# Minibinder design review: the 20 kDa protein of the cryB1 5' region

The target was the uncharacterized 20 kDa protein in the cryB1 5' region of Bacillus thuringiensis subsp. kurstaki.

Target sequence: MKVEGGESMHESEEGRDVPNGITKHKHHIPFQCIVSLPSGFQIEKPNDLKLVYDVSHLSMTKDTCKKRIEIDECGQVEIDLQVLKIKGVLSFIGNFSIEPIVCENMYTTVDRNPSISLSFQDTVYVDHILKYSVQQLPHYVIDGDHIQVRELQIKLMKENPQSAQISGLFCFVYE

Starting binder sequence: FVFEKDSDVYLVPLKTPSGKIEYYQVNYDKKNKNLFTFYKDGKKIKEEDIPPEILKSVKLLKKLL

Here is the predicted structure of the unmutated complex.
Amino acid sequence: MKVEGGESMHESEEGRDVPNGITKHKHHIPFQCIVSLPSGFQIEKPNDLKLVYDVSHLSMTKDTCKKRIEIDECGQVEIDLQVLKIKGVLSFIGNFSIEPIVCENMYTTVDRNPSISLSFQDTVYVDHILKYSVQQLPHYVIDGDHIQVRELQIKLMKENPQSAQISGLFCFVYE
Amino acid sequence: FVFEKDSDVYLVPLKTPSGKIEYYQVNYDKKNKNLFTFYKDGKKIKEEDIPPEILKSVKLLKKLL
């Protein structure tokens, strides 16, 4: 289980000839969840949005498929591919800071406003092909070194300002 | 809310069967890292009255702390 910081840093993706995305980004699983703010509270800014996830209900499997490819002058040829899949449920919990909506009658301790964290939790179903290979795939493990959280953000919903939307990407980094 | 010295306050929402959202207050004692105290509506909750969903959420929350 791995904890990810929520303040997304902009990464440069400039330059087609040498992109930062040399690694394949097709293994991104978007998530979003909605959490209701308690009445009289707002999202504190700046916010240190944090999230932890649990991979214990994910599993990897290896499978074989046959793929027909066209070869010049030979027509279609059938080849065997190894397929790495990841399936299951990815659970997560996070928190972010909220604060009372200030009015002149709100009381605080002498030197600071109180700070309260609001927790959110949800699950994401995972059923993805991570890679194809003509060679035998090694045994892969599921751990926090191979799953990253990117673009983690929180914002109020336009049509319901007492609801916060948390969104981000679970990125599976397997080479 | 119940504020205690050296404790952080976490609110954990729980949806009731009627669809209403209720908030459980979980105080985490920063000096005793395994101590959680639970409140609802400003009133301390006895261990037997803590909803199982809250306890499950707290187990996950410990990973952030």

Nothing here was measured; every structure and outcome is a prediction.

## The first strand and the helix

Y10H/S57R/L60K, compared with the starting design, produced about equivalent predicted binding and was not kept. On the binder's first strand, His10 hydrogen-bonded to target Ser117 but gave up the tyrosine's packing against Asn95 and Ser117. In the helix, Arg57 shifted its hydrogen bond from target Gln121 to Ser119, while Lys60 still lay against target Ile93. Gains and losses may have cancelled.

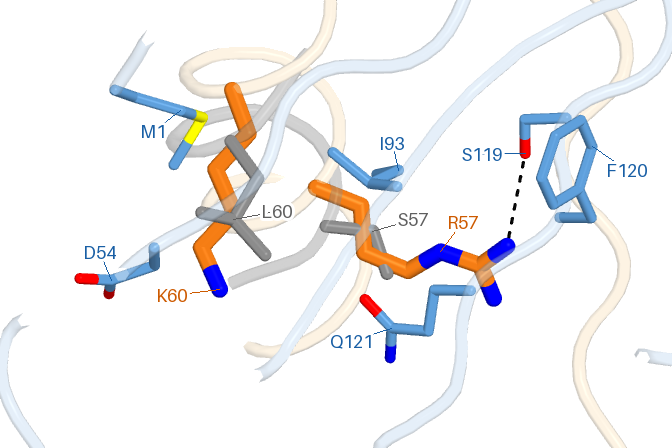
L60K and S57R near target Met1, Ile93, Ser119 and Gln121, with old side chains gray, new ones orange and target residues blue. Only one of the repeated predictions is pictured each time, with dashes for its possible hydrogen bonds; the discussion ignores those that don't recur across predictions.

The sequence containing V9Y/P13F/L64I was predicted to bind far more loosely. Binder Val9 and Pro13 had rested along target residues 116 to 119, and Leu64 against target Lys50, Leu51, Val52 and Gly94. The variant could not be placed reliably. Aromatic rings may have crowded the strand, but no replacement could be blamed individually.

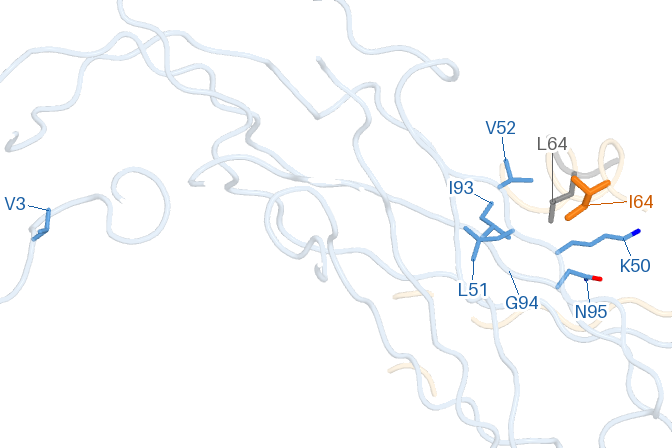
L64I beside target Lys50, Leu51, Val52 and Gly94.

## The N-terminal loop

Under F1Y, predicted binding was better, and this variant became the best design so far. Either ring at the binder's tip lay against target Phe41. The added hydroxyl found no partner on the target, and binder Leu11 lost contact with target Leu118, so the contacts did not explain the gain.

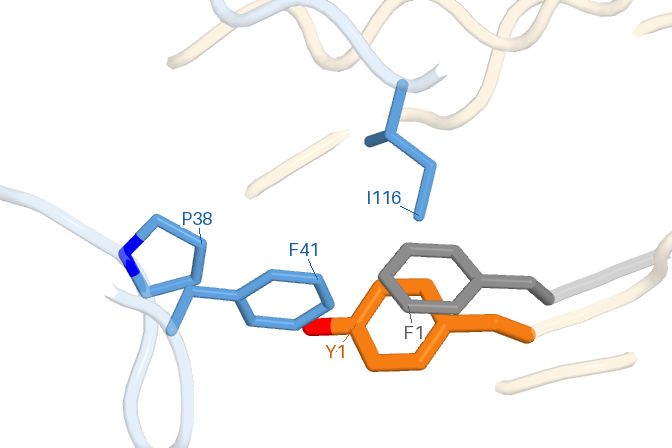
F1Y with target Pro38, Phe41 and Ile116.

K5P, compared with the best design so far, gave similar modelled binding and was dropped. Binder Lys5 had only grazed target Val110, whereas proline settled against it. At the far end of the interface, binder Leu64 lost target Gly94, perhaps offsetting the closer loop contact.

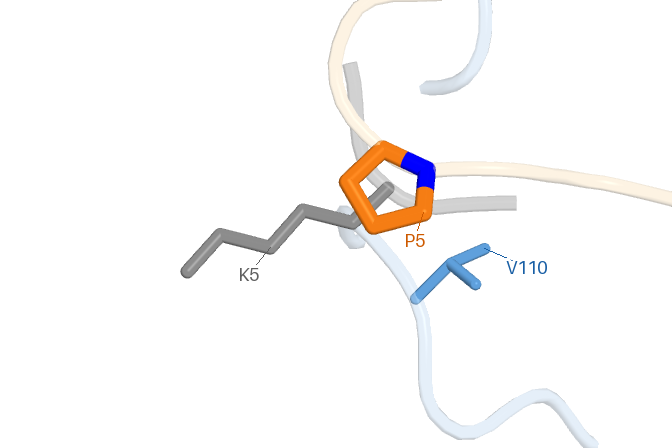
K5P next to target Val110.

## The paired strands and their flanks

The sequence containing Y1Q/D8E/Y10Q was predicted to bind more tightly and was carried forward. Binder Gln1 let go of target Phe41, and Glu8 touched target Ser115 as aspartate had. Where Tyr10 had simply packed, binder Gln10 hydrogen-bonded to target Asn95 and the Ser117 backbone. An amide, able to both donate and accept, plausibly suited this polar patch, although its contribution was not isolated.

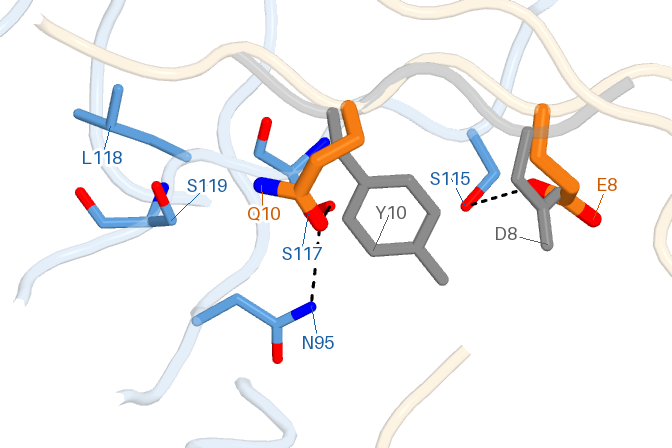
Y10Q and D8E facing target Asn95, Ser115 and Ser117.

Under E8H/V9F/Y23I, computed binding was worse. Binder His8 added hydrogen bonds to target Ser115 and Ser117, and Phe9 preserved the backbone pairing. On the binder's second strand, however, Ile23 retained only target Pro38, losing the tyrosine's contact with Leu118 and its hydrogen bonds to the Ser36 and Leu37 backbone. The missing hydroxyl or the bulk at position 9 could have been responsible.

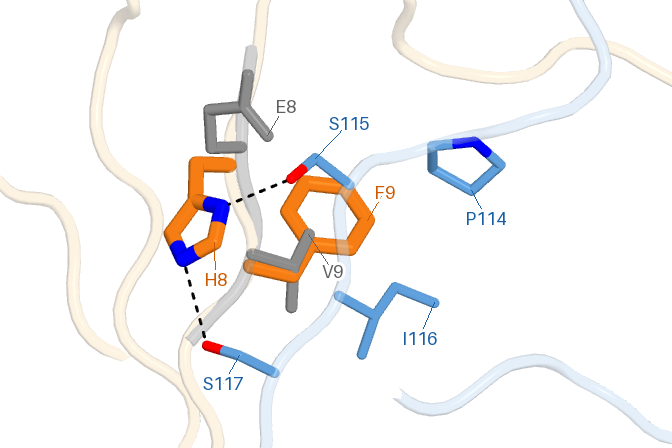
V9F and E8H along target Pro114, Ser115, Ile116 and Ser117.

F3P/Q10H/S57R, set against the best design so far, produced much looser predicted binding. Binder Pro3 scarcely reached target Pro114, where phenylalanine had rested, and His10 bonded to target Ser117 but not Asn95. Binder Arg57 hydrogen-bonded to target Ser119 and Gln121 and had been tolerated earlier, which cast more suspicion on positions 3 and 10.

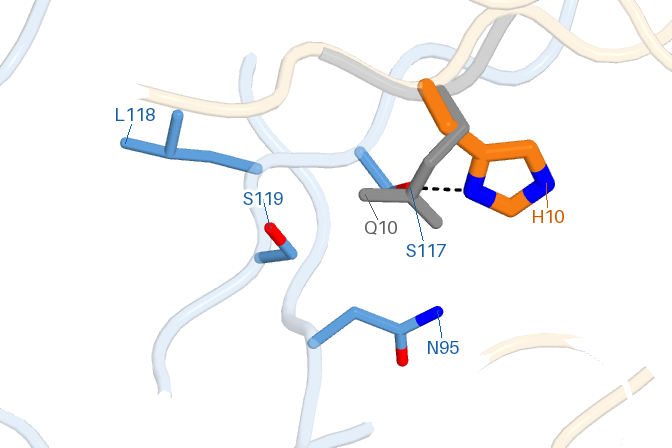
Q10H near target Asn95 and Ser117.

The variant containing S57Q bound with essentially unchanged tightness in the prediction and was not retained. The longer helix side chain kept the hydrogen bond to target Gln121 and added packing against Ile93 and Gln121. Neither this nor a new salt bridge between binder Lys5 and target Asp111 brought an evident benefit.

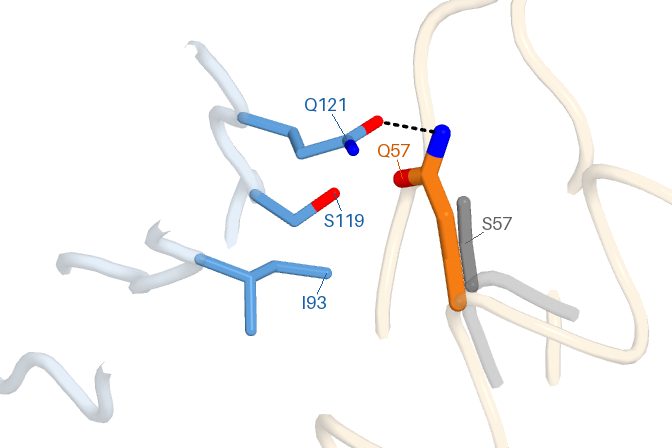
S57Q with target Ile93, Ser119 and Gln121.

Under V9T/L11I/K31D, modelled binding was about the same, and the replacements were set aside. Binder Thr9 and Ile11 preserved the backbone pairing and between them still covered target Ile116 and Leu118, consistent with the liking of beta-branched residues for strands. Binder loop position 31 had no lasting target contact with either charge.

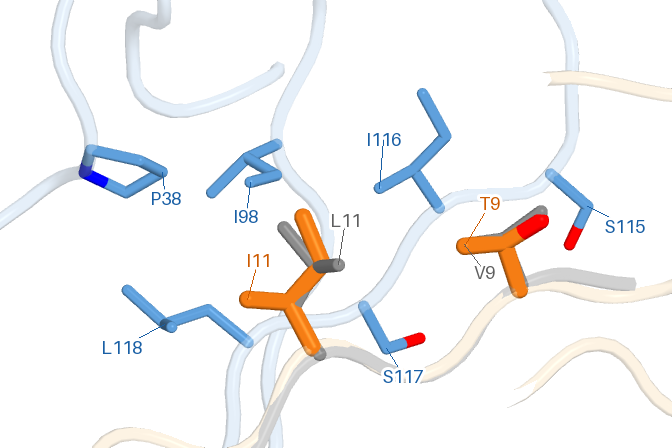
L11I and V9T against target Ser115, Ile116, Ser117 and Leu118.

E8D/Q10F/P17S produced far looser computed binding than the best design so far. Binder Phe10 lay on target Ser117 but could not reproduce glutamine's hydrogen bonds, and the shorter Asp8 hardly reached target Ser115. Binder Leu11 and Pro13 also came away from target Leu118. Loop position 17 stayed out of the interface, so the strand replacements were the likelier cause.

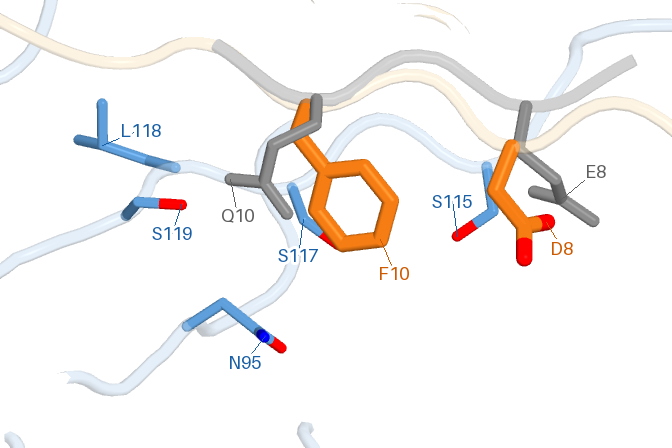
Q10F and E8D beside target Asn95, Ser115 and Ser117.

## The strand and helix around target Ile93 and Ser119

The sequence containing V9I/S57Q/L60K was predicted to bind slightly more tightly and became the best design so far. Binder Ile9 kept valine's backbone pairing and its contact with target Ile116. In the helix, Gln57 traded serine's hydrogen bond for packing against target Ile93 and Gln121, while binder Glu53 took up hydrogen bonding to Gln121. Binder Lys60 still touched target Ile93, presumably through its aliphatic stem. The small gain could not be assigned to any one replacement.

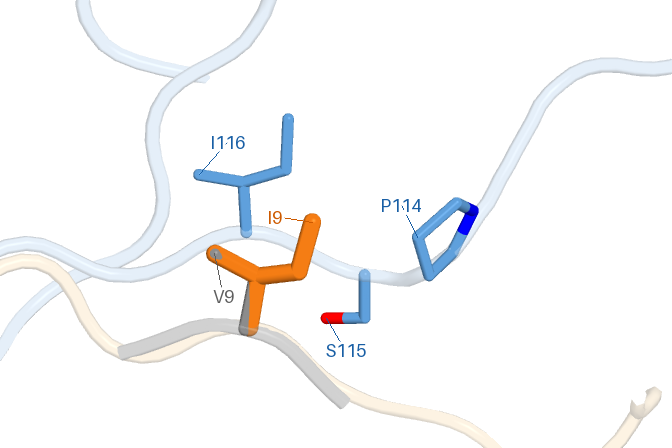
V9I with target Pro114, Ser115 and Ile116.

Under V12L/E53L/K63F, predicted binding was worse. Binder Leu53 could not replace glutamate's hydrogen bond to target Gln121, a plausible source of the loss. Binder positions 12 and 63 remained at the fringe of the interface, so their added hydrophobic surface found little to cover.

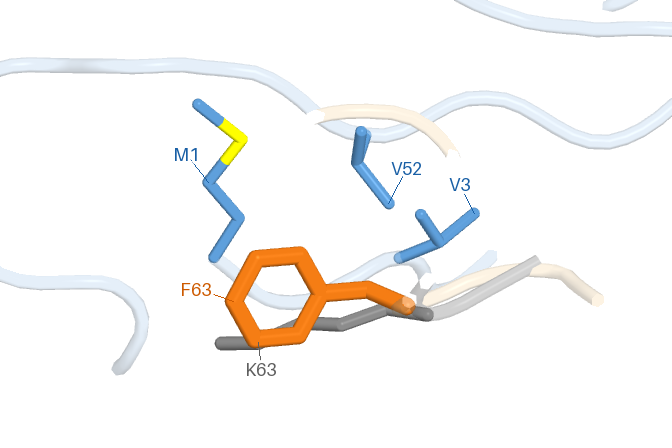
K63F near target Met1, Val3 and Val52.

V12R, compared with the best design so far, produced far looser predicted binding. Binder Val12 had only brushed target Ser119, yet with arginine no dependable arrangement of the complex emerged. The old contact did not explain so large an effect; a long, charged side chain may have disturbed the strand or the binder's own fold.

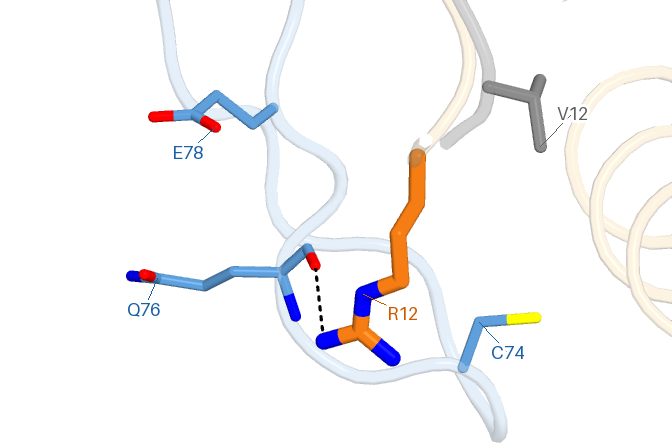
V12R, with the old binder laid onto the new pose, near target Cys74, Gln76 and Glu78.

The sequence containing I9F was modelled to bind more loosely. Binder Phe9 kept the backbone pairing and target Ile116, and also reached target Pro114. However, binder Glu8 lost its hydrogen bond to the target Ser115 backbone, and binder Leu64 lost target Asn95. The ring may have fitted only at the cost of shifting other contacts.

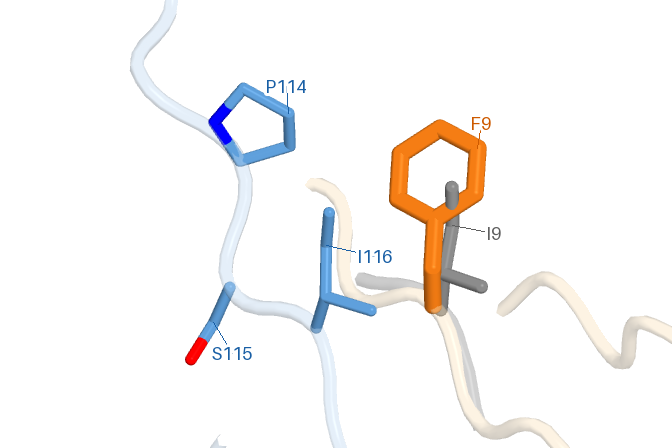
I9F against target Pro114, Ser115 and Ile116.

Under Y24W/L35V/L61I, computed binding was essentially unaffected, and the variant was not adopted. Binder positions 24 and 35 did not engage the target before or after. In the helix, Ile61 kept leucine's contacts with target Ile93 and Ser119 and added Asn95, suggesting that either aliphatic shape could serve.

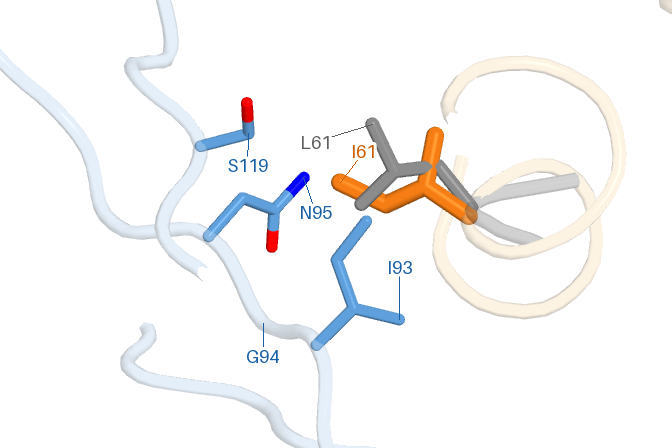
L61I among target Ile93, Gly94, Asn95 and Ser119.

E8D/Q10F/L11I gave much looser predicted binding than the best design so far. Binder Asp8 lost the hydrogen bond to the target Ser115 backbone, and Phe10 lost those to target Asn95 and Ser117. Binder Ile11 stayed paired but left target Ile116. Since L11I had been tolerated before, the recurring E8D/Q10F pair was the stronger suspect.

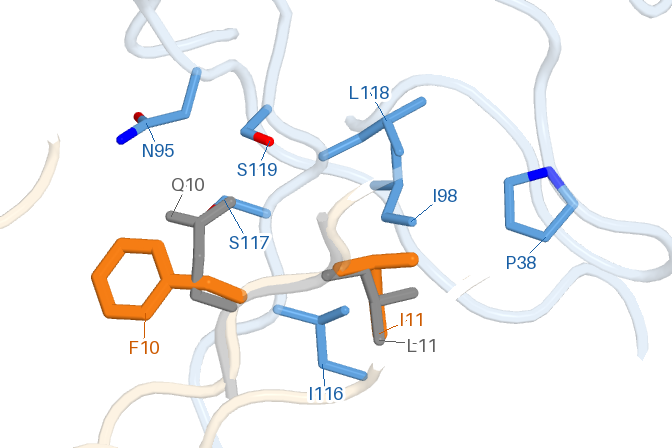
L11I and Q10F with target Asn95, Ile116, Ser117 and Leu118.

The variant containing I9M/L11T/Q57N was expected to bind far more loosely, and its placement on the target was uncertain. Binder Ile9 and Leu11 had covered target Ile116 and Leu118, and Gln57 had reached target Ile93 and Gln121. A small, polar threonine may have served the hydrophobic strand face poorly, though the other replacements could also have contributed.

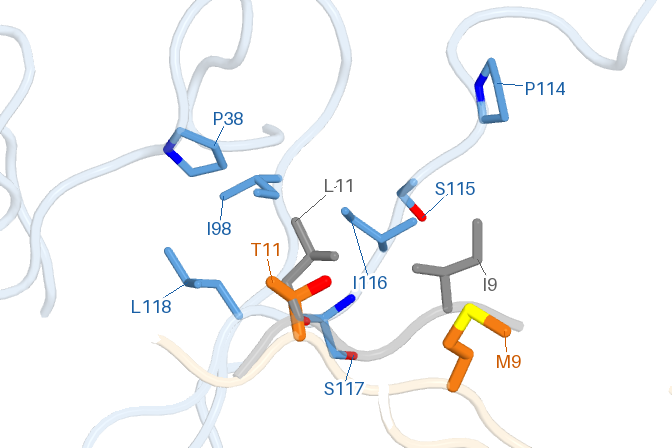
L11T and I9M near target Pro38, Ile98, Ile116 and Leu118.

Under Q10H/V58A/L61I, predicted binding was far worse. Binder His10 touched target Ser117 without glutamine's hydrogen bonds, and binder Glu8 and Ile9 lost theirs to target Ser115. Binder Ile61 now only skimmed target Ile93. Position 58 made no lasting target contact, but shrinking it may have altered how the helix sat.

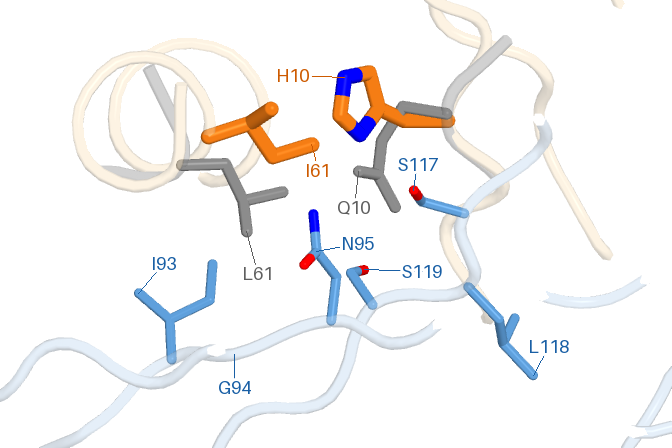
Q10H and L61I beside target Ile93, Asn95, Ser117 and Ser119.

## The whole interface

The best design overall came from the V9I/S57Q/L60K variant. It differed from the start by F1Q/D8E/V9I/Y10Q/S57Q/L60K and was predicted to bind far better, with a confidently modelled interface.

Final binder sequence: QVFEKDSEIQLVPLKTPSGKIEYYQVNYDKKNKNLFTFYKDGKKIKEEDIPPEILKQVKKLKKLL

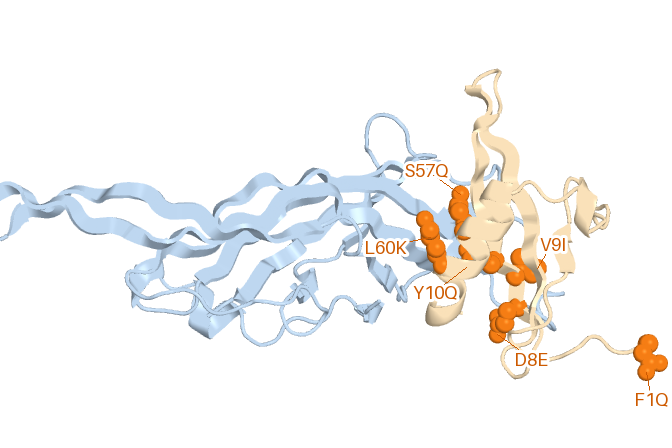
The final complex, with the target pale blue, the binder pale orange and side chains that differ from the start as orange spheres.

The predictions favored a binder strand whose positions 9 and 11 paired with the backbone of target Ser115, Ser117 and Ser119. Moderately sized nonpolar residues, binder Ile9, Leu11 and Pro13, covered target Ile116 and Leu118. Alternating with them, binder Glu8 and Gln10 supplied polar groups long enough to reach target Ser115, Asn95 and Ser117. Every variant that replaced Gln10 with a ring fared far worse, though each carried other replacements.

Beside that strand, the favored design retained binder Tyr23, hydrogen-bonded to the target Ser36 and Leu37 backbone. Its helix offered polar Glu53 and Gln57 to target Gln121, the aliphatic surface of Lys60 and Leu61 to target Ile93, and Leu64 to the patch around target Val52 and Gly94.

The predictions argued most directly against phenylalanine at binder position 9 and arginine at 12. Combined replacements also cautioned against a small polar residue at 11 and against removing the hydrogen-bonding groups at 10, 23 and 53.